Mutations in a minibinder against formate dehydrogenase

The surface covered by the binder was a mostly helical patch on a formate dehydrogenase from a Gammaproteobacteria bacterium. Methionines, an isoleucine and aromatic rings gave it a hydrophobic character, and basic and amide side chains lay alongside them.

The target sequence, possibly one domain of the protein: MTRPVKMINQIALNMSANGSHDEVALQVAQHLEKFWTGTMKTRVIKQCSIENTEFSLISRKALHYLEAMQKAKPS

The starting design, an 85-residue minibinder: MSREELLKKFEKVAEKTVKKVAKHLDISEKEARKLVRKFIKLAEKYPVPEEFLEDLIEAAELGLEDPAYLITYGFILILRIKRSQ

Co-folded model of the target and the binder:
């Protein structure tokens, strides 16, 4: 497990009482969008699409939200 | 390594990240130092597990190149403290 994967899982774990799994996943994605570089975000999105077994279920949802955020950006 | 030694190591490494944290967040070095010092003081005040303190140290070490590591683990620390109250 790489450090970025562990970090995402730990954010998700420590936010888990904030609401539903969808609400927590969105909050995790918002943290990554605000504080992580484009390079870091691209790498973890790709890693999850290739092999997601080390990502928690909430973390997988968060990366789906994060990916959607990238695709919605103007080009 | 004792908790005291781990906390001193975290402080030593985390303080080296201040300039990069400032650049990353687009804030002054004074404000970045305040943020980093907040993470240090919170880790000292609240008895987080030693494994998490080792994670904070590693995040600070990685934060010398990419401040997102330390910023994210500082955020996780704040979340853990809020949940314990």
């Amino acid at each position: 497990m790489t450090r970025p994967v562990k970090m995402i899982n730990q954010i998700a774990l420590n936010m888990s009482a904030n609401g539903s799994h969808d609400e927590v996943a969105l909050q995790v994605a918002q943290h990554l969008e605000k504080f992580w570089t484009g390079t870091m975000k691209t790498r973890v999105i790709k890693q999850c699409s290739i092999e997601n077994t080390e990502f928690s279920l909430i973390s997988r949802k968060a990366l789906h939200y994060l990916e959607a955020m990238q695709k919605a950006k103007p080009s | 390594m004792s908790r005291e030694e781990l906390l001193k190591k975290f402080e030593k490494v985390a303080e080296k990240t201040v300039k990069k944290v400032a650049k990353h967040l687009d804030i002054s070095e004074k404000e970045a130092r305040k943020l980093v010092r907040k993470f240090i003081k919170l880790a000292e005040k609240y008895p987080v597990p030693e494994e998490f303190l080792e994670d904070l140290i590693e995040a600070a070490e990685l934060g010398l190149e990419d401040p997102a590591y330390l910023i994210t683990y500082g955020f996780i620390l704040i979340l853990r403290i809020k949940r314990s109250q």

All structures and binding outcomes here were computed, and none was measured.

In the starting model, binder helix 4 lay across target Met7, Gln10, Ile11, Asn14, Met15, His31, Phe35, Trp36 and Met40. Helix 3 presented acidic side chains to target Arg3 and Lys6, and helix 1 reached target Phe35. Each variant carried a mutation in the binder and was compared with the reference, the best design up to that point.

1. Arg80Thr was predicted to be tolerated, with no real change, and the starting design remained the reference. The arginine, on helix 4, had only brushed target Asn14, whereas threonine hydrogen-bonded to it. Binder Tyr73 also settled against target Arg3. The new hydrogen bond may have been worth little because water can satisfy an amide just as well.

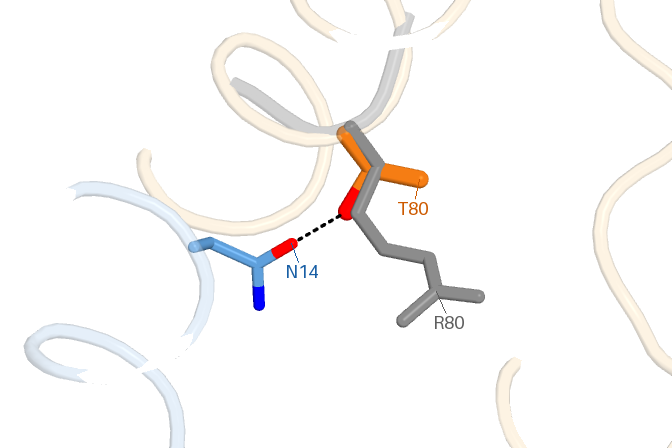
Arg80Thr beside target Asn14, with the old side chain in gray, the new one in orange and the target in blue. Each close-up shows one of several predicted models, with close polar atoms joined by dashes; some don't hold up in repeat predictions, and the text doesn't count them.

2. Arg83Thr made no appreciable predicted difference and was not kept. This helix 4 arginine had rested against target Asn14, which the shorter threonine hardly reached, while binder Tyr73 again picked up packing with target Arg3. The arginine's contact appeared to be dispensable.

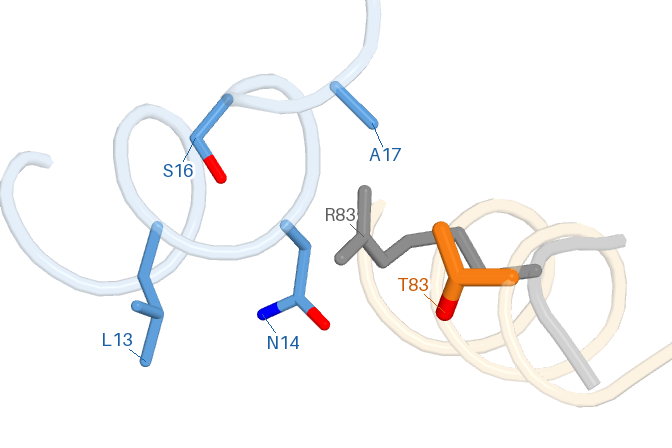
Arg83Thr with target Leu13, Asn14, Ser16 and Ala17.

3. Ile76Arg was predicted to be severely damaging and was discarded. From helix 4, the isoleucine had fitted against target Gln10 and Ile11; with arginine, the binder could not be placed reliably. A long, charged side chain was probably hard to accommodate where a compact hydrocarbon had met the target helix.

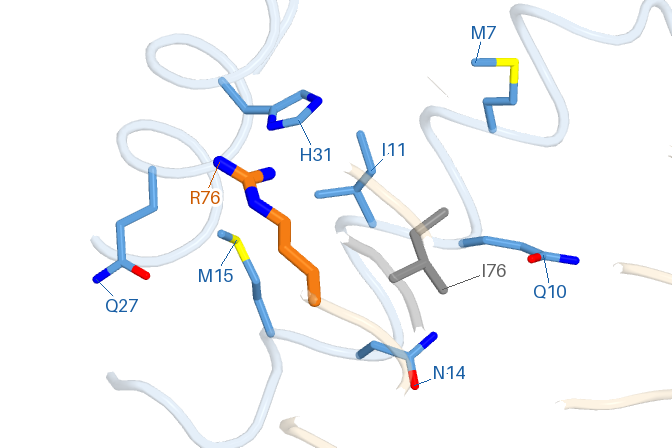
Ile76Arg laid onto the reference pose, among target Met7, Gln10, Ile11, Asn14, Met15 and His31.

4. Asp66Val gave a large predicted loss, so the reference stood. The aspartate, in the loop between helices 3 and 4, had grazed target Thr37 and Met40, and valine made no consistent contact. Elsewhere, binder Thr72 lost its packing against target His31, although binder Glu51 gained a salt bridge to target Lys6, and binder Asp55 and Glu65 gained packing with target Arg3 and Met40, respectively. Aspartate often stabilizes turns and helix starts, so a branched valine may have disturbed how the loop seated helix 4.

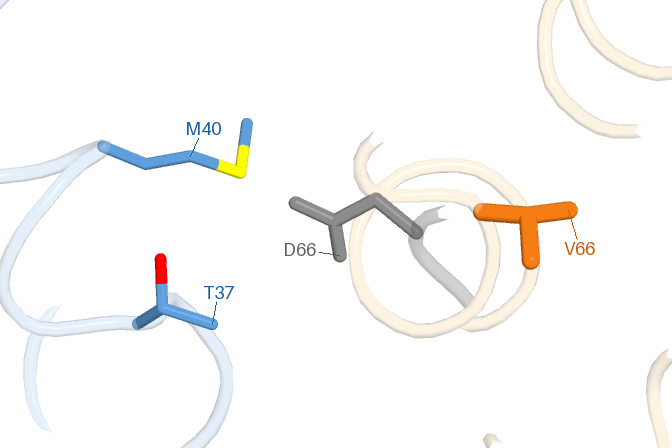
Asp66Val near target Thr37 and Met40.

5. Leu62Tyr was expected to hurt and was not adopted. Leucine on helix 3 had leaned on target Arg3, but tyrosine, despite its size, made only glancing contact. The rigid ring perhaps could not follow the arginine's side chain as closely.

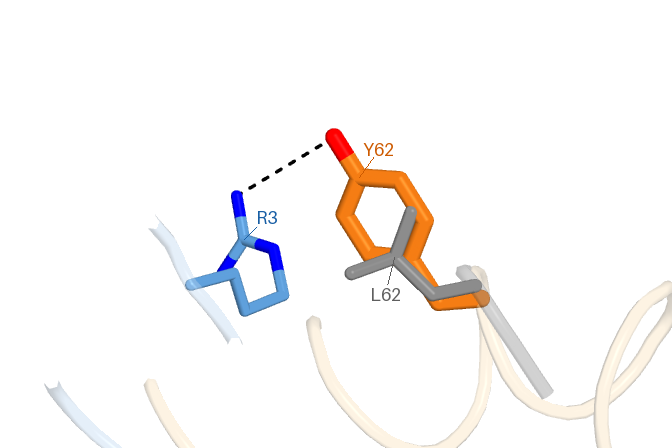
Leu62Tyr next to target Arg3.

6. Glu58Pro brought a predicted loss and was dropped. The helix 3 glutamate had both packed against target Arg3 and formed a salt bridge with it. Proline retained only the packing, and binder Tyr73 gained packing against the same arginine. The missing charge pair was a likely cause, with strain from proline in a helix another possibility.

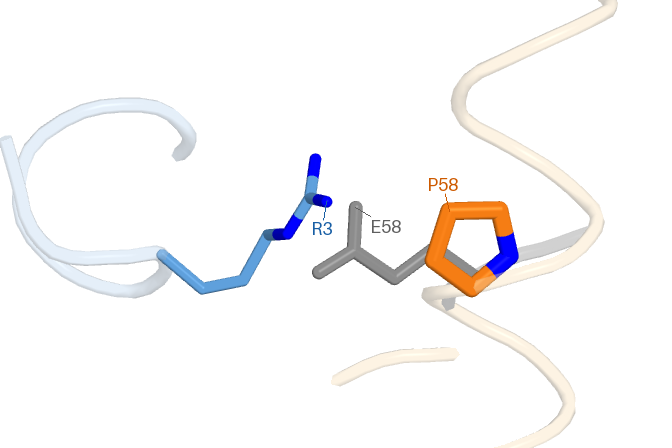
Glu58Pro with target Arg3.

7. Glu58Met was predicted to be strongly damaging, and the glutamate stayed. No dependable model of the complex emerged, so the methionine's contacts could not be read. Methionine has roughly the reach of glutamate and suits a helix, which suggested that the charge facing target Arg3 mattered. Why it fared worse than proline was unclear.

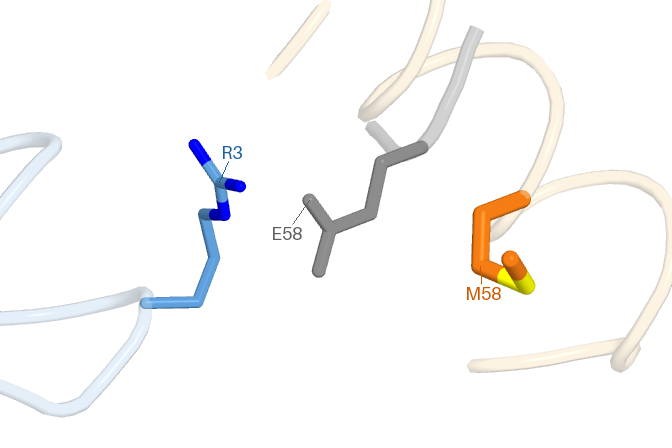
Glu58Met superimposed on the reference pose, beside target Arg3.

8. Arg83Lys was predicted to be advantageous, and this variant became the reference. Lysine lay against target Asn14 as arginine had, keeping a positive charge on a slimmer side chain. Binder Tyr73 gained packing with target Arg3, but that had also happened in variants that brought no benefit, including threonine at this position. The contacts therefore left the gain unexplained.

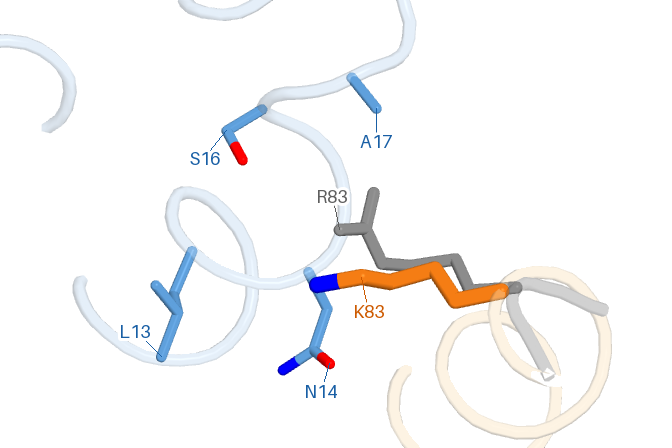
Arg83Lys with target Leu13, Asn14, Ser16 and Ala17.

9. Tyr73Phe produced a large predicted loss and was rejected. On helix 4, the tyrosine had hydrogen-bonded to target Arg3 and Gln10 while packing against both and against target Met7. Phenylalanine kept only the packing with Met7 and Gln10. Binder Asp55 also lost its salt bridge to target Arg3, and binder Tyr69 came away from target Arg3 and Pro4. New contacts from binder Ile76 and Arg80 to target Asn14 did not compensate. Since the two rings differ by a single hydroxyl, that group seemed to organize the polar network around the target arginine.

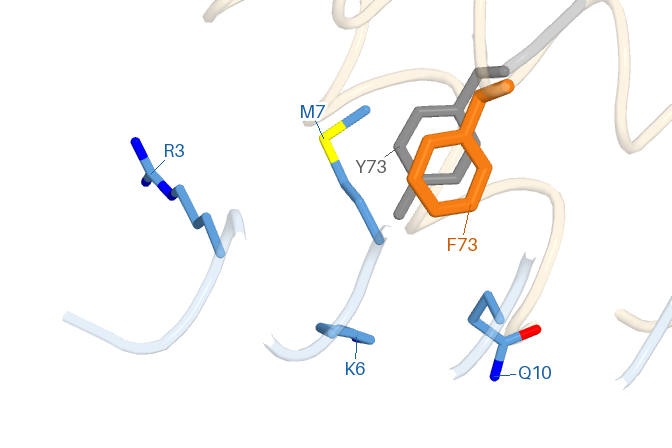
Tyr73Phe among target Arg3, Lys6, Met7 and Gln10.

10. Phe75Met was predicted to be damaging, leaving the reference unchanged. The helix 4 phenylalanine had spanned target Ile11, Met15 and His31, whereas methionine held only His31. Hydrophobicity alone was apparently not enough: a broad, rigid ring could cover a patch that a thin, flexible chain did not.

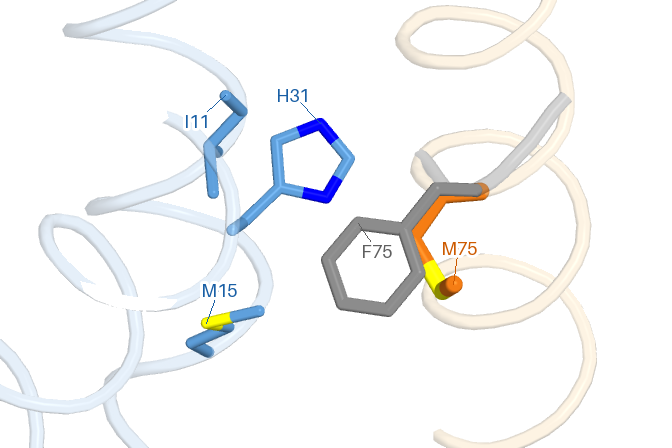
Phe75Met facing target Ile11, Met15 and His31.

11. Asp66Lys was expected to hurt badly and was set aside. The aspartate had made only marginal contact with target Thr37 and Met40, yet the lysine variant had no trustworthy docked arrangement. With both a hydrophobic and a basic replacement faring so poorly, a role for aspartate in shaping the loop seemed plausible, though its target contacts did not establish one.

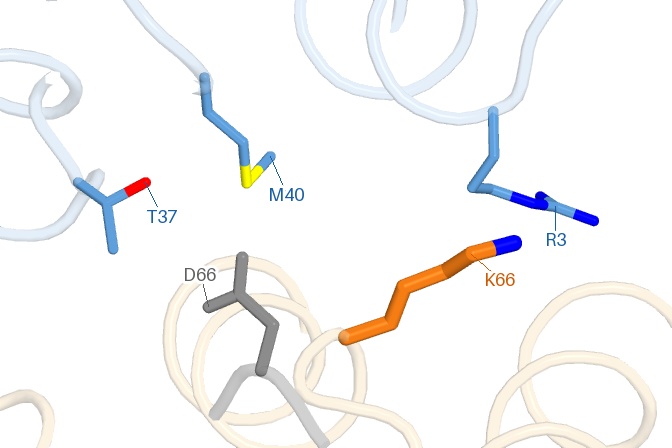
Asp66Lys laid onto the reference pose, with target Arg3, Thr37 and Met40.

12. Glu58Leu led to a steep predicted loss and was not carried forward. Leucine could not replace the salt bridge to target Arg3, and the binder's position became uncertain. Proline, methionine and leucine had all removed the carboxylate, which was the simplest explanation for their shared losses.

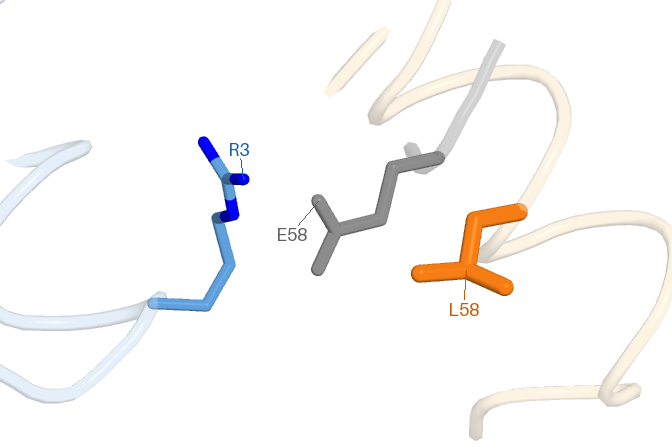
Glu58Leu overlaid on the reference pose, near target Arg3.

13. Glu65Lys gave a predicted gain and joined Arg83Lys in the reference. At this position, at the end of helix 3, neither side chain made sustained contact with the target, so no direct interaction accounted for the result. A positive charge is generally favorable at a helix's C-terminal end, and it might also have eased repulsion among the binder's nearby acidic residues.

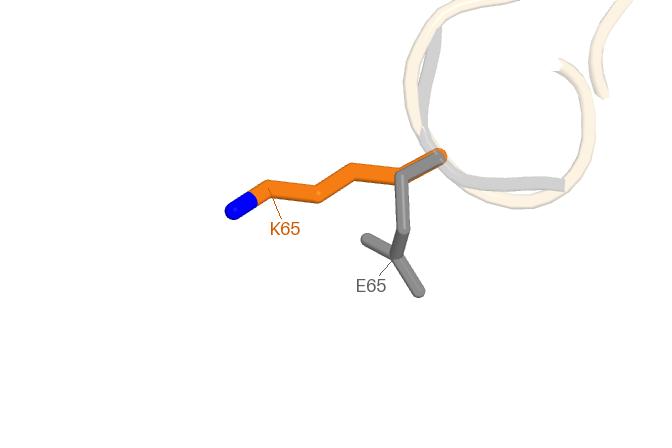
Glu65Lys, with no target residue close enough to be drawn.

14. Ala59Ser was predicted to be neutral and was not retained. Neither alanine nor serine at this helix 3 position engaged the target steadily. Binder Asp55 added packing against target Arg3, without evident benefit.

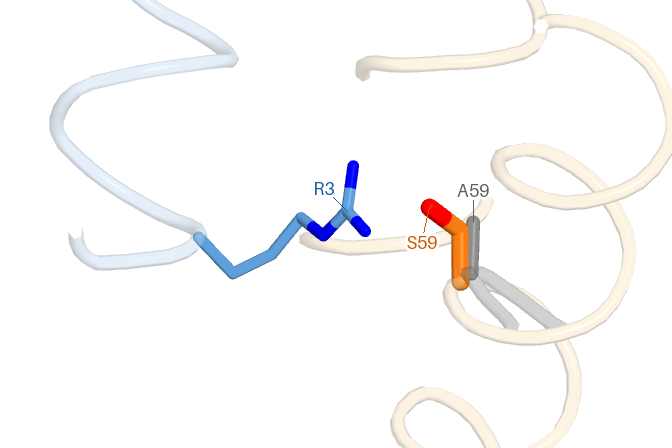
Ala59Ser and target Arg3.

15. Ala68Pro was expected to help, and it entered the reference alongside both lysines. Alanine had sat against target Trp36 and Met40; proline kept those contacts and also reached target Phe35. Its ring offered more nonpolar surface to this aromatic patch. Near the start of helix 4, its lack of a backbone NH probably cost little, and its rigidity may have steadied the first turn.

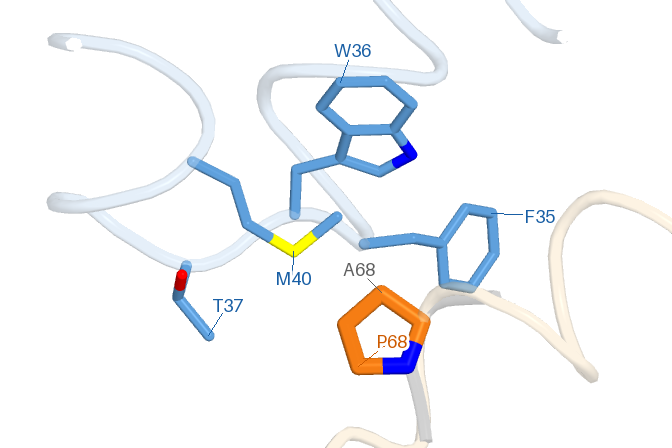
Ala68Pro against target Phe35, Trp36, Thr37 and Met40.

16. Ala59Ser, now made in the proline-containing reference, was again predicted to be tolerated without a gain, and alanine stayed. This time serine just reached target Arg3, where alanine had made no lasting contact, and binder Asp55 again packed against that arginine. So light a touch apparently added little.

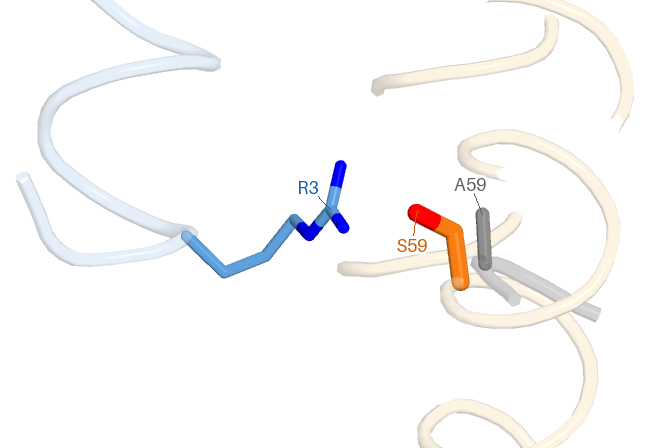
Ala59Ser shown with target Arg3.

17. Met1Pro left the prediction essentially unchanged and was not taken up. The binder's first residue lay in a loop and had no persistent target contact in either form, consistent with a terminus that played little part in the interface.

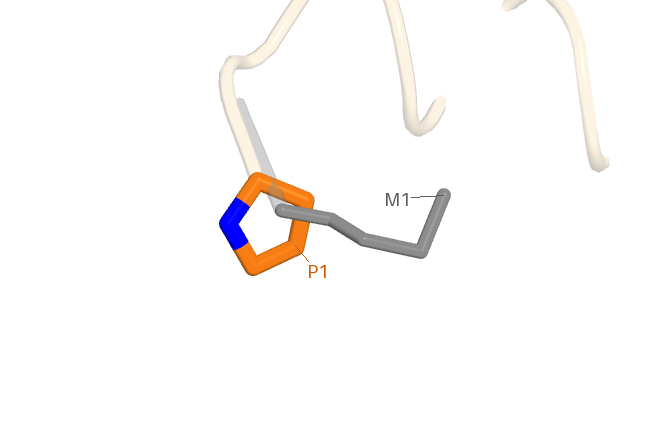
Met1Pro, with no target residue near enough to show.

18. Thr72Gln was predicted to be highly damaging, and the reference held. The helix 4 threonine had packed against target Met7, Ile11 and His31 and hydrogen-bonded to target His31 and Trp36. Glutamine kept the Met7 and Ile11 contacts and the bond to His31, but lost the bond to Trp36 and traded packing on His31 for packing on target Phe35 and Trp36. Binder Leu79 also left target Met15, while binder Asp55, Leu62 and Lys83 gained contacts with target Gln10, Arg3 and Asn14, respectively. The longer side chain probably shifted the helix at a site that suited threonine's compact pairing of methyl and hydroxyl.

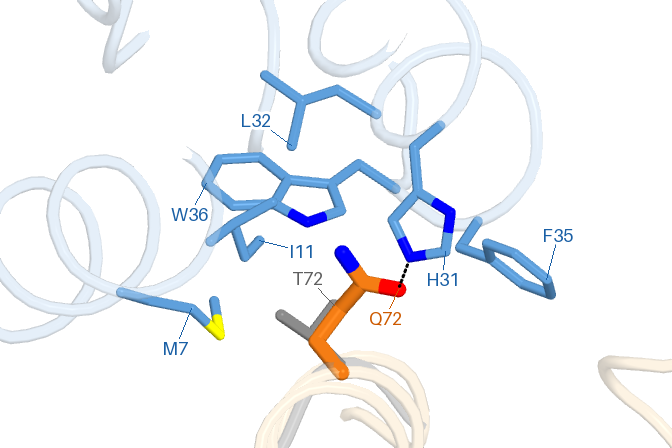
Thr72Gln among target Met7, Ile11, His31, Leu32, Phe35 and Trp36.

The best design overall was Glu65Lys+Ala68Pro+Arg83Lys, a large predicted gain over the start, with a confidently modelled interface.

Its sequence: MSREELLKKFEKVAEKTVKKVAKHLDISEKEARKLVRKFIKLAEKYPVPEEFLEDLIEAAELGLKDPPYLITYGFILILRIKKSQ

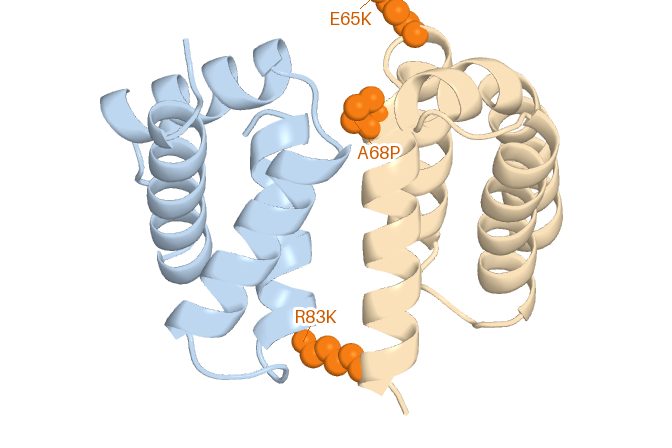
The whole final complex, with the target in pale blue, the binder in pale orange and the side chains of Glu65Lys+Ala68Pro+Arg83Lys as orange spheres.

Against this target, the predictions favored a closely fitted, largely hydrophobic helix with precisely placed hydroxyls. On the binder, that meant a small Thr72 bonding to target His31 and Trp36, and Tyr73 bonding to target Arg3 and Gln10. Around them, binder Phe75 supplied a broad ring for target Ile11, Met15 and His31, binder Ile76 a compact hydrocarbon for target Gln10 and Ile11, and binder Pro68 a nonpolar ring for target Phe35, Trp36 and Met40. Binder His24, Leu25, Asp55, Tyr69, Ile71 and Leu79 completed the modelled interface but were never varied.

The predictions also favored an acidic binder Glu58 opposite target Arg3, leucine over tyrosine at binder position 62, and aspartate in the loop at 66. Lysine was preferred at binder position 65, without direct contact, and at 83, where it hydrogen-bonded to the backbone of target Leu13 in the final model. The changes they disfavored most were removing the acid at 58 or 66, lengthening threonine to glutamine at 72, deleting the hydroxyl at 73, and placing a long, charged side chain at 76.